The starting design is a nanobody (VHH) modelled against an HNH nuclease domain-containing protein from Sporomusa, possibly just one domain of it. The structures and all effects on binding come from computer prediction, and none has been measured.

Target sequence: MIPKTPRIKNPKLIKQIRSIGYCEYCSSRFALQVHHIKTRGAGGNDTEDNLICLCYLCHGWAHDGLIRKEELREIVNKRGRDYNVD

Starting nanobody: QVQLVESGGGLVQAGGSLRLSCAASGRTFSIIGEGWFRQAPGKEREFVAAINKNGIITYYADSVKGRFTISRDNAKNTVYLQMNSLKPEDTAVYYCAASLRPFYGDDAEEVNYWGQGTQVTVSS

Here is the predicted structure of the unmutated complex.
Amino acid sequence: MIPKTPRIKNPKLIKQIRSIGYCEYCSSRFALQVHHIKTRGAGGNDTEDNLICLCYLCHGWAHDGLIRKEELREIVNKRGRDYNVD
Amino acid sequence: QVQLVESGGGLVQAGGSLRLSCAASGRTFSIIGEGWFRQAPGKEREFVAAINKNGIITYYADSVKGRFTISRDNAKNTVYLQMNSLKPEDTAVYYCAASLRPFYGDDAEEVNYWGQGTQVTVSS
Repeated sequence: MIPKTPRIKNPKLIKQIRSIGYCEYCSSRFALQVHHIKTRGAGGNDTEDNLICLCYLCHGWAHDGLIRKEELREIVNKRGRDYNVD
Repeated sequence: QVQLVESGGGLVQAGGSLRLSCAASGRTFSIIGEGWFRQAPGKEREFVAAINKNGIITYYADSVKGRFTISRDNAKNTVYLQMNSLKPEDTAVYYCAASLRPFYGDDAEEVNYWGQGTQVTVSS
């Protein structure tokens, strides 16, 4: 059995993403939490491309699959491009 | 209660362009997704394009990909459909649609609110 690579942990980045202060899917300011697109249990890292700030409703929809993982990745990828200004 | 009002329809020659607008009013904070459908005479209403509230996630019907662009201005609560390279087959009444849930356009029954429609006519 090949050992798994340990997941990257970054509590400072989690706080930073939470501080965005609004749901990155619907813009709600209510009941915000940081969501791992690839879950911790599946080996998901604490990285810019895997963490998204979501309200309670959108977090539930993401967890249940109604909001698709590729949508969440597109949102966080655009966030990264917006910070890459020359 | 959400009201949707379309504008920008009209008559245009094939190859031309039009920009449709959909202004939303009322409880617009509850809208999660918006989009456009169209209905030609004698045909069923069909999906055209969808956009989520943050303006980043978009979907298009295969028949309009590369020609139509959906966008939104959240400050104005307005969604736009830029239609380029118009064909006679694009002739239809265009309806603005809004959903209170994630919306992908593959089922019109997911739509919670409809506009009254704007006519687009593309002459050959």

Residues are numbered sequentially along each chain, with no antibody numbering scheme. The nanobody sits across two target loops and a helical surface. From CDR1, I32 rests against target Y25, C26 and W61. In CDR2, K53 leans on target C26 and N54 hydrogen-bonds to the backbone of target E24. Further along, I56 lies against E74, I75 and K78 of the target helix, I57 meets E71, E74 and I75, and Y59 hydrogen-bonds to E71. From CDR3, P102 nestles among target W61, L66 and I67, while Y104 lies along target R68 and E71, hydrogen-bonding to E71 and the L66 backbone.

Every swap is in the nanobody. Each mutant is made from, and compared with, the incumbent, the best design up to that point.

What does N52W, in CDR2, do to binding?

Prediction: It diminishes binding. N52 only grazes target Y25 and I75, and with tryptophan there the model finds no reliable way to dock the nanobody. A light contact need not mean spare room, and the indole is probably too bulky for this spot.

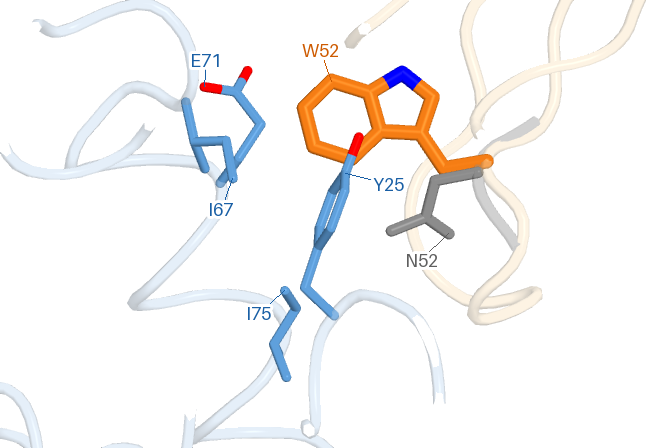
N52W near target Y25, I67, E71 and I75, with the old side chain in gray, the new one in orange and target residues in blue. Here and below, any dashes link polar atoms that lie close in one sampled model; the discussion ignores those that don't recur across predictions.

How does I32V, in CDR1, compare with the starting design?

Prediction: The swap is neutral. Valine, one carbon smaller, still meets target Y25 and W61 but no longer reaches C26. Elsewhere, binder N52 gains a hydrogen bond to the Y25 backbone and binder I56 loses touch with target E74. The patch seems to tolerate a smaller hydrophobic residue.

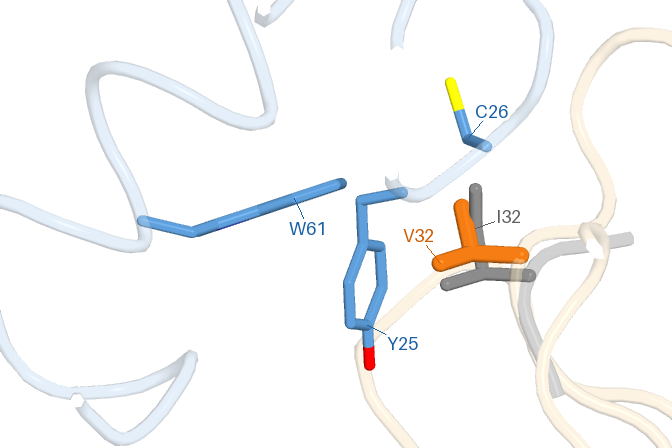
I32V beside target Y25, C26 and W61.

What follows from the CDR3 pair P102G/Y104V?

Prediction: This mutant is a far poorer binder. The model cannot place it with any certainty. Glycine removes the proline ring that fits against target W61, L66 and I67, and valine lacks tyrosine's reach and hydroxyl for bonding near target L66 and E71. Either loss could matter, and the pair does not separate them.

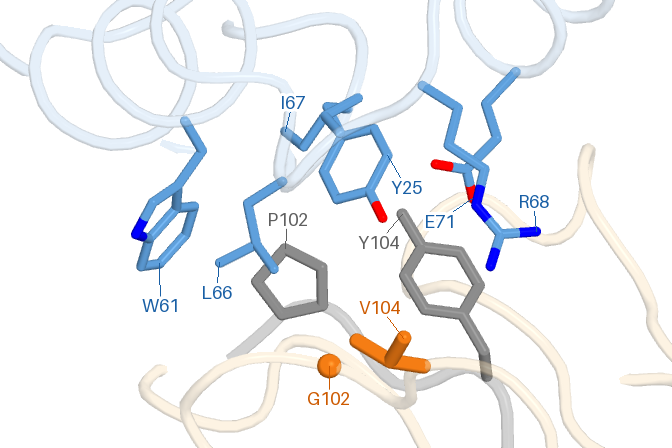
P102G/Y104V laid onto the earlier pose, with target Y25, W61, L66, I67, R68 and E71.

What happens when I32M/R101K alters CDR1 and CDR3 together?

Prediction: Binding is about unchanged. Methionine keeps target C26 and W61 but gives up Y25. R101 only brushes target W61 and L66, and lysine brushes W61 alone. Binder N52 gains a hydrogen bond to target E71, binder Y104 gains one to the target R68 backbone, and binder D106 forms a salt bridge with R68. Binder N54 loses its bond to target E24. The rearrangement brings no net advantage, so the starting design remains the incumbent.

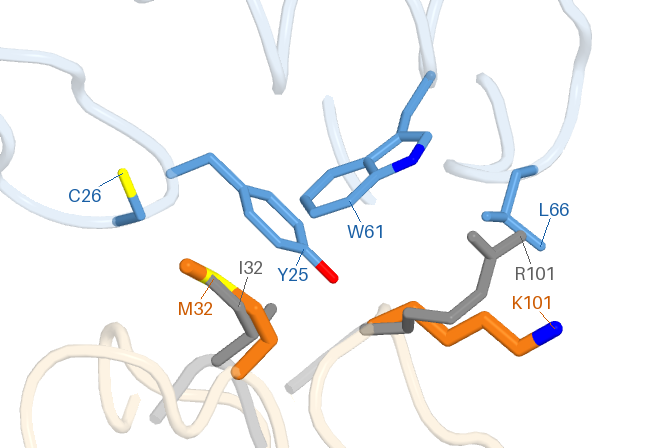
I32M/R101K with target Y25, C26, W61 and L66.

Does I57L, which moves a methyl group in CDR2, make a difference?

Prediction: The swap is beneficial, and the mutant becomes the incumbent. Leucine keeps isoleucine's contacts with target E71, E74 and I75 and adds Y25. Branching farther from the backbone probably lets it span the helix and the neighboring loop. Binder N52 also gains a hydrogen bond to the Y25 backbone, the binder G55 backbone bonds to target N84, and binder framework residue R19 forms a salt bridge with target D86.

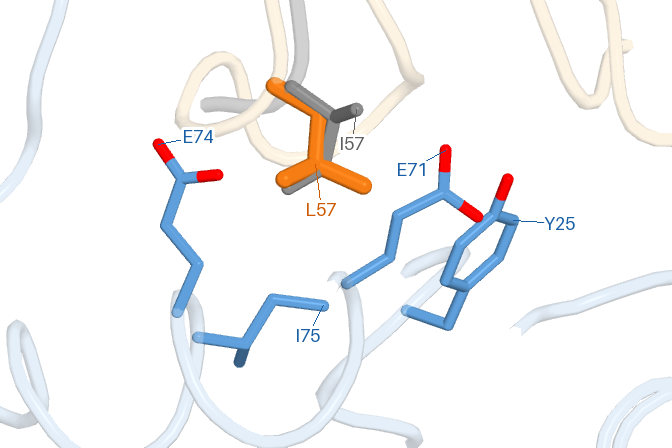
I57L among target Y25, E71, E74 and I75.

With L57 in place, what does Y104R do in CDR3?

Prediction: It boosts binding, so R104 joins L57 in the incumbent. Like tyrosine, arginine hydrogen-bonds to the target L66 backbone, but it replaces the hydrogen bond to target E71 with a salt bridge. It also lies against target R68, bringing two positive charges close. The favorable pairing with E71 appears to outweigh that repulsion.

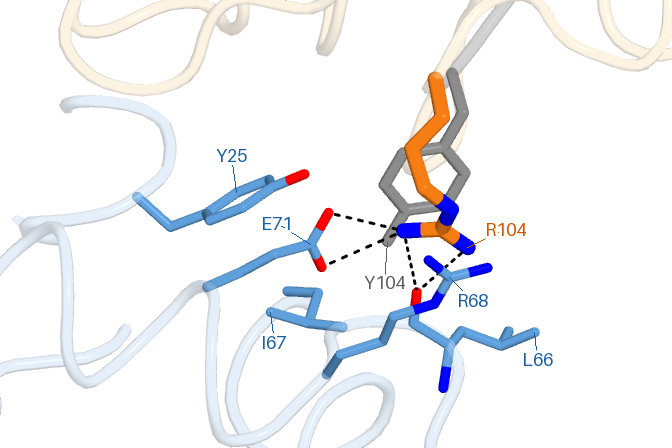
Y104R with target Y25, L66, I67, R68 and E71.

How does L57F, an aromatic swap in CDR2, fare?

Prediction: It is strongly deleterious. Phenylalanine still touches target E71, E74 and I75, but leucine's contact with Y25 is gone. The rigid ring may fit poorly between helix and loop, although the contacts alone do not explain so large a drop.

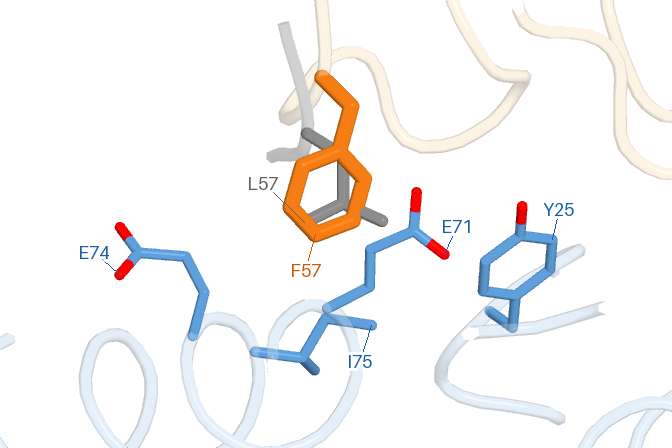
L57F among target Y25, E71, E74 and I75.

What is the effect of shortening a polar CDR2 residue with N54S?

Prediction: The mutant roughly matches the incumbent and is not kept. Asparagine's hydrogen bond to the target E24 backbone gives way to one between the backbones of S54 and target Y25. This looks like an even trade along the same loop.

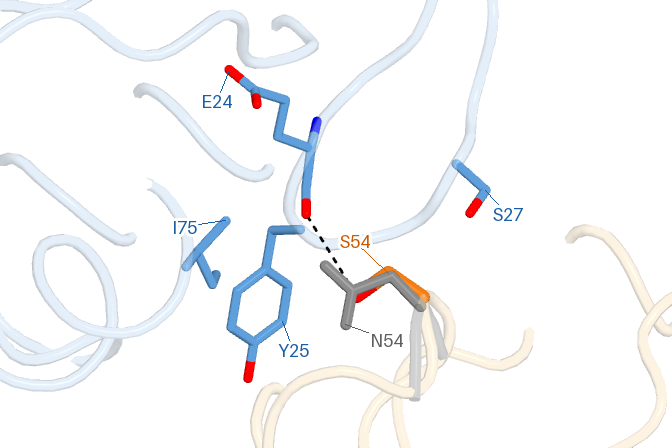
N54S near target E24, Y25, S27 and I75.

Does removing a CDR3 hydroxyl with S99A matter?

Prediction: The effect is neutral. Neither serine nor alanine makes a lasting contact with the target, and the hydroxyl seems unnecessary for presenting the rest of CDR3.

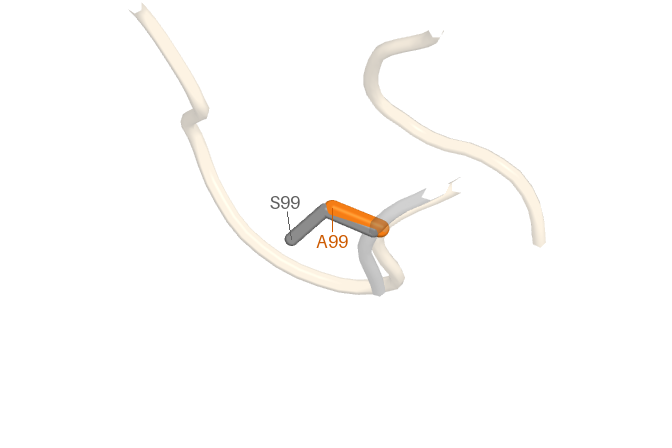
S99A, with no target residue close enough to be drawn.

What about I51F, near the start of CDR2?

Prediction: Binding is diminished. Isoleucine skims target N84, whereas phenylalanine has no consistent target partner. Binder N52 gains contact with target Y25, and the binder I56 backbone bonds to target K78, so the contacts offer little explanation. The larger ring may disturb how the nanobody supports its own loop.

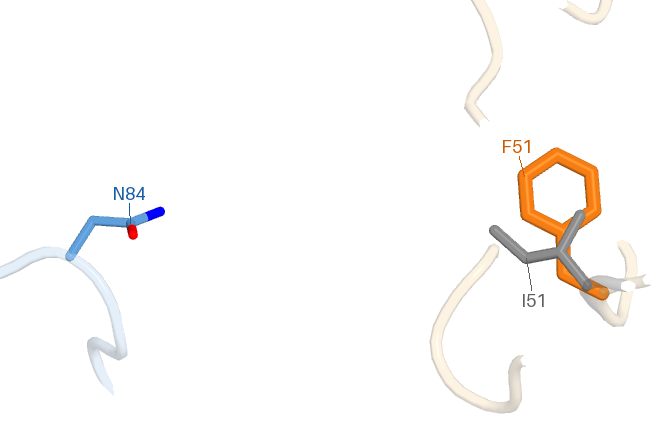
I51F near target N84.

How does the design respond to K53D, a charge reversal in CDR2?

Prediction: Binding falls sharply. Lysine rests against target C26, but the aspartate mutant has no dependable docked position. A short, negative side chain may be unwelcome beside this loop, which carries acidic E24 and backbone carbonyls.

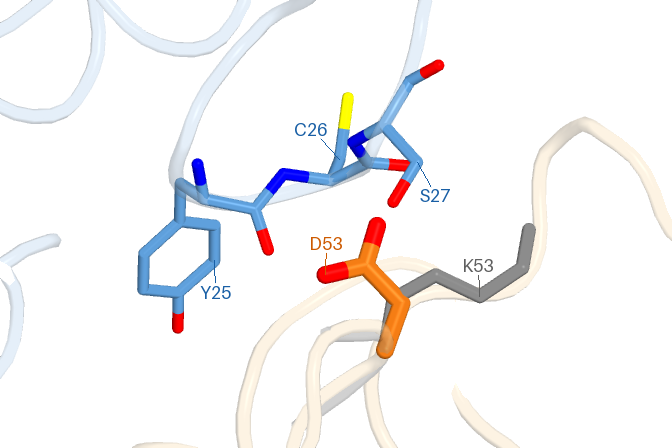
K53D laid onto the earlier pose, beside target Y25, C26 and S27.

What comes of F29S/K53G, which trims side chains in CDR1 and CDR2?

Prediction: The pair is neutral and is not carried forward. Position 29 has no regular target contact as either residue. G53 gives up lysine's contact with target C26, while its backbone hydrogen-bonds to target S27 and the Y25 backbone. Binder N52 settles against Y25, and binder N54 gains contact with target E24 and a backbone bond to Y25. Since lysine can go without a net penalty here, the aspartate result probably reflects more than the loss of a positive charge.

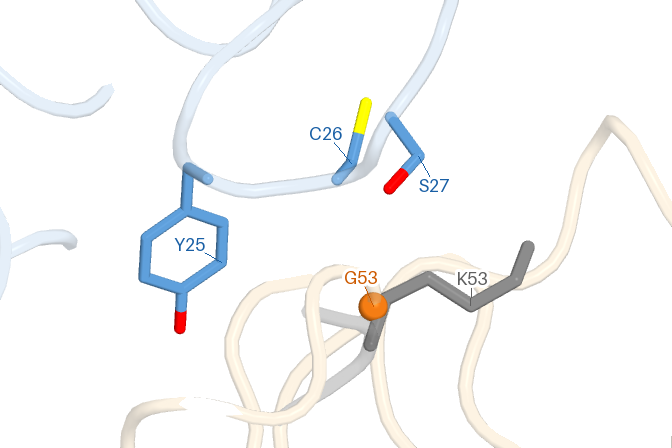
K53G beside target Y25, C26 and S27.

Does N52D, which changes charge while keeping size, alter binding?

Prediction: This is a poorer binder. In the incumbent, N52 hydrogen-bonds to the target Y25 backbone, while aspartate only grazes Y25. Binder L57 also loses Y25, though binder N54 gains a hydrogen bond to target S27. Asparagine's amide can donate a hydrogen bond and a carboxylate cannot. Taken with N52W, this suggests a site suited to a compact, uncharged donor.

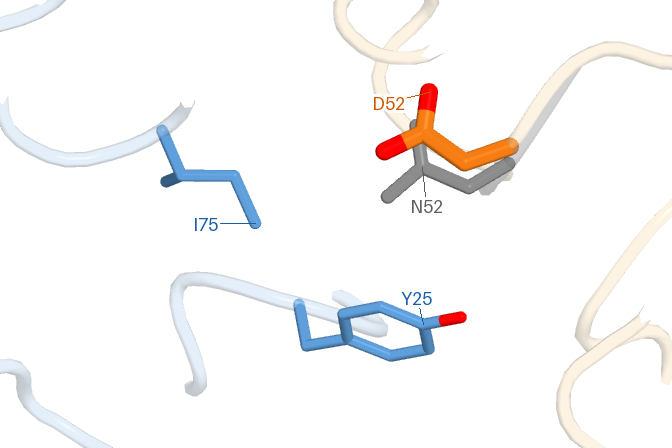
N52D near target Y25 and I75.

What results from combining CDR2 and CDR3 swaps in G55A/R104W?

Prediction: The combination is deleterious. Alanine retains glycine's backbone hydrogen bond to target N84 and adds some packing there. Tryptophan makes no sustained target contact, forfeiting arginine's bond to the L66 backbone, its contact with R68 and its salt bridge with E71. Those losses make R104W the likelier cause, but neither swap is tested alone.

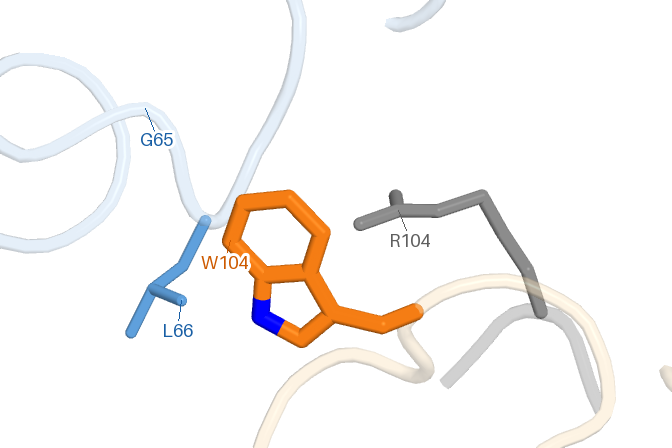
R104W near target G65 and L66, with the old binder laid onto the new pose.

How does valine do in the CDR2 mutant L57V?

Prediction: It diminishes binding. Valine keeps target E71 and I75 but falls short of Y25 and E74. New contacts from binder N52 to Y25 and binder Y59 to E71 do not make up the difference. Of the residues tried at 57, only leucine reaches Y25, which points to shape as well as hydrophobicity.

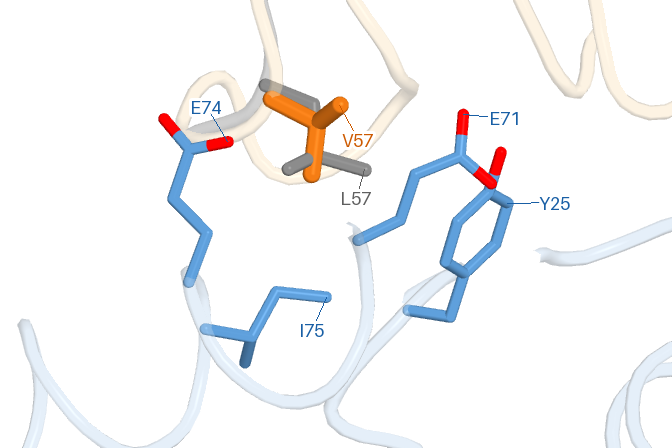
L57V among target Y25, E71, E74 and I75.

What does valine do one position earlier, in I56V?

Prediction: Binding stays about the same. Both isoleucine and valine lie against target I75 and K78, so the extra carbon appears to add little. The incumbent keeps I56.

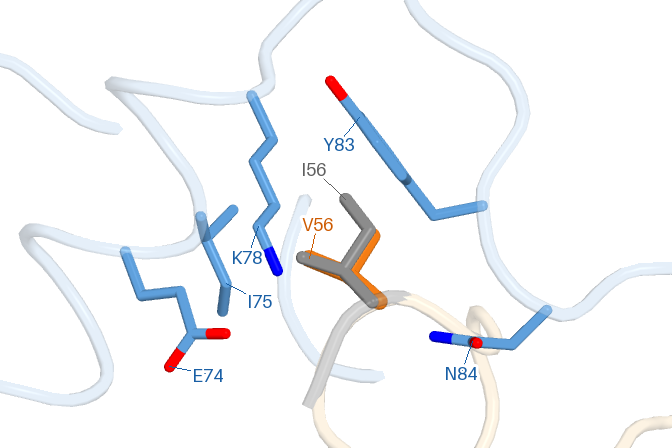
I56V with target E74, I75, K78, Y83 and N84.

How does K53G behave on its own?

Prediction: The swap is neutral and is not retained. As in F29S/K53G, the contact with target C26 is exchanged for backbone hydrogen bonds to target Y25 and S27. Binder N52 again meets Y25, and binder N54 again touches target E24 and bonds to the Y25 backbone. Glycine therefore suffices for this rearrangement, with F29S contributing nothing evident.

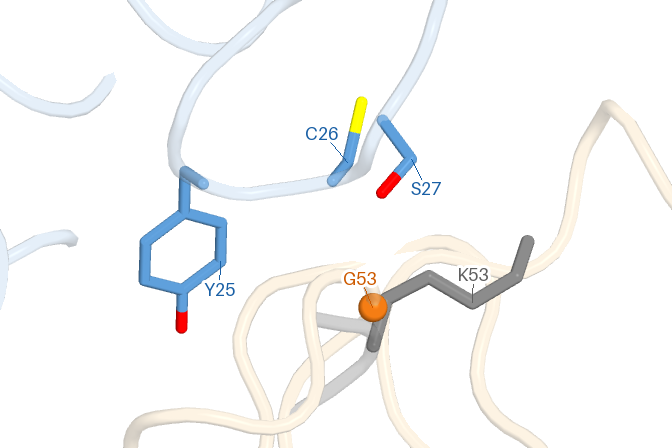
K53G beside target Y25, C26 and S27.

What happens with the adjacent swaps K53G/N54S?

Prediction: Together they boost binding, and both enter the incumbent. G53 again trades target C26 for backbone bonds to Y25 and S27. S54 keeps a hydrogen bond to the target E24 backbone, which it loses as a lone swap, while also bonding to the Y25 backbone and resting against that residue. Binder N52 gains packing with Y25, and the binder I56 backbone bonds to target K78. Each swap is neutral alone, so the gain seems cooperative: glycine's flexibility may let the small serine fit closely along the target loop.

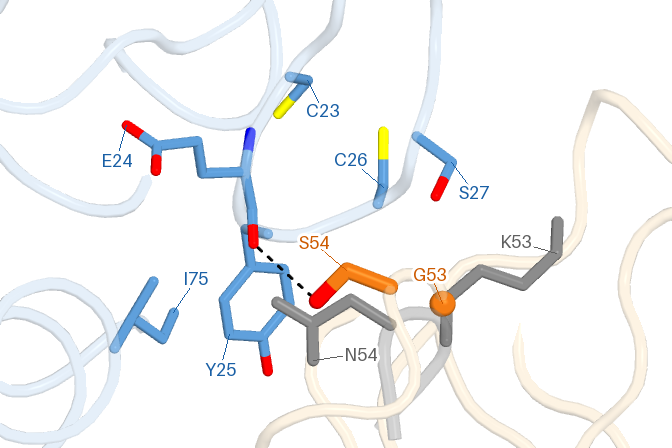
K53G/N54S along target C23, E24, Y25, C26, S27 and I75.

What does R104P do in CDR3?

Prediction: The mutant is a poorer binder, and R104 stays. Proline holds no stable contact with the target, losing the L66 backbone bond, the packing along R68 and E71, and the E71 salt bridge. Binder P102 also loses contact with target Y25. Proline is short and has no hydrogen bond donor, and it may reshape the loop as well.

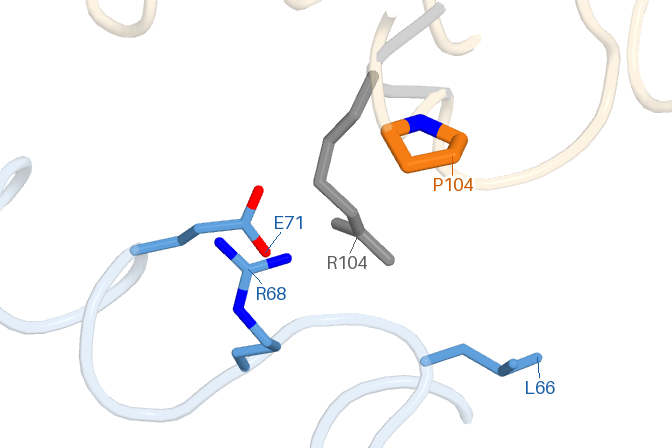
R104P near target L66, R68 and E71.

The best design overall carries K53G/N54S/I57L/Y104R. It is a far better predicted binder than the starting nanobody, and its interface is modelled with confidence.

Final nanobody: QVQLVESGGGLVQAGGSLRLSCAASGRTFSIIGEGWFRQAPGKEREFVAAINGSGILTYYADSVKGRFTISRDNAKNTVYLQMNSLKPEDTAVYYCAASLRPFRGDDAEEVNYWGQGTQVTVSS

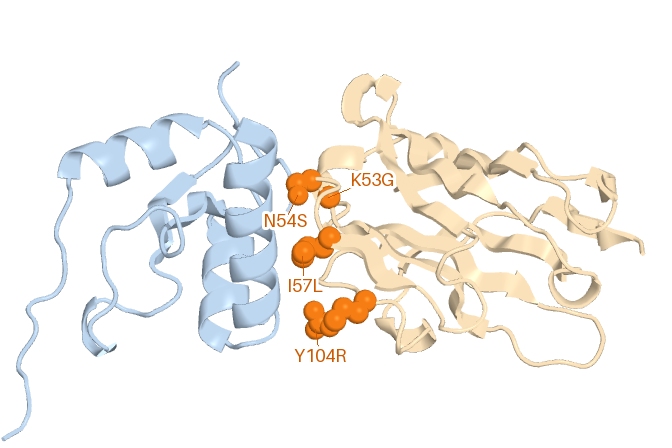
The final complex, with the target in pale blue, the nanobody in pale orange and side chains that differ from the start as orange spheres.

The predictions favor a binder that surrounds target Y25 and reaches across to E71. Along the target loop from E24 to S27, they favor compact, uncharged residues that form backbone hydrogen bonds: asparagine at binder 52, with glycine at 53 and serine at 54 installed together. Against the target helix, leucine at binder 57 does best, linking E71, E74 and I75 to Y25, while isoleucine or valine at 56 covers I75 and K78. At binder 104 they favor arginine, long and positive enough to bond to the target L66 backbone and pair with E71.

Binder P102 lies against target Y25, W61, L66 and I67, and Y59 hydrogen-bonds to E71, though neither is tested by a swap of its own. Binder 32 accepts the several hydrophobic side chains tried beside target W61.

The predictions argue against aspartate at 52 or 53, bulky aromatics at 51, 52 or 57, valine at 57, and residues at 104 that give up the bonds to target L66 and E71.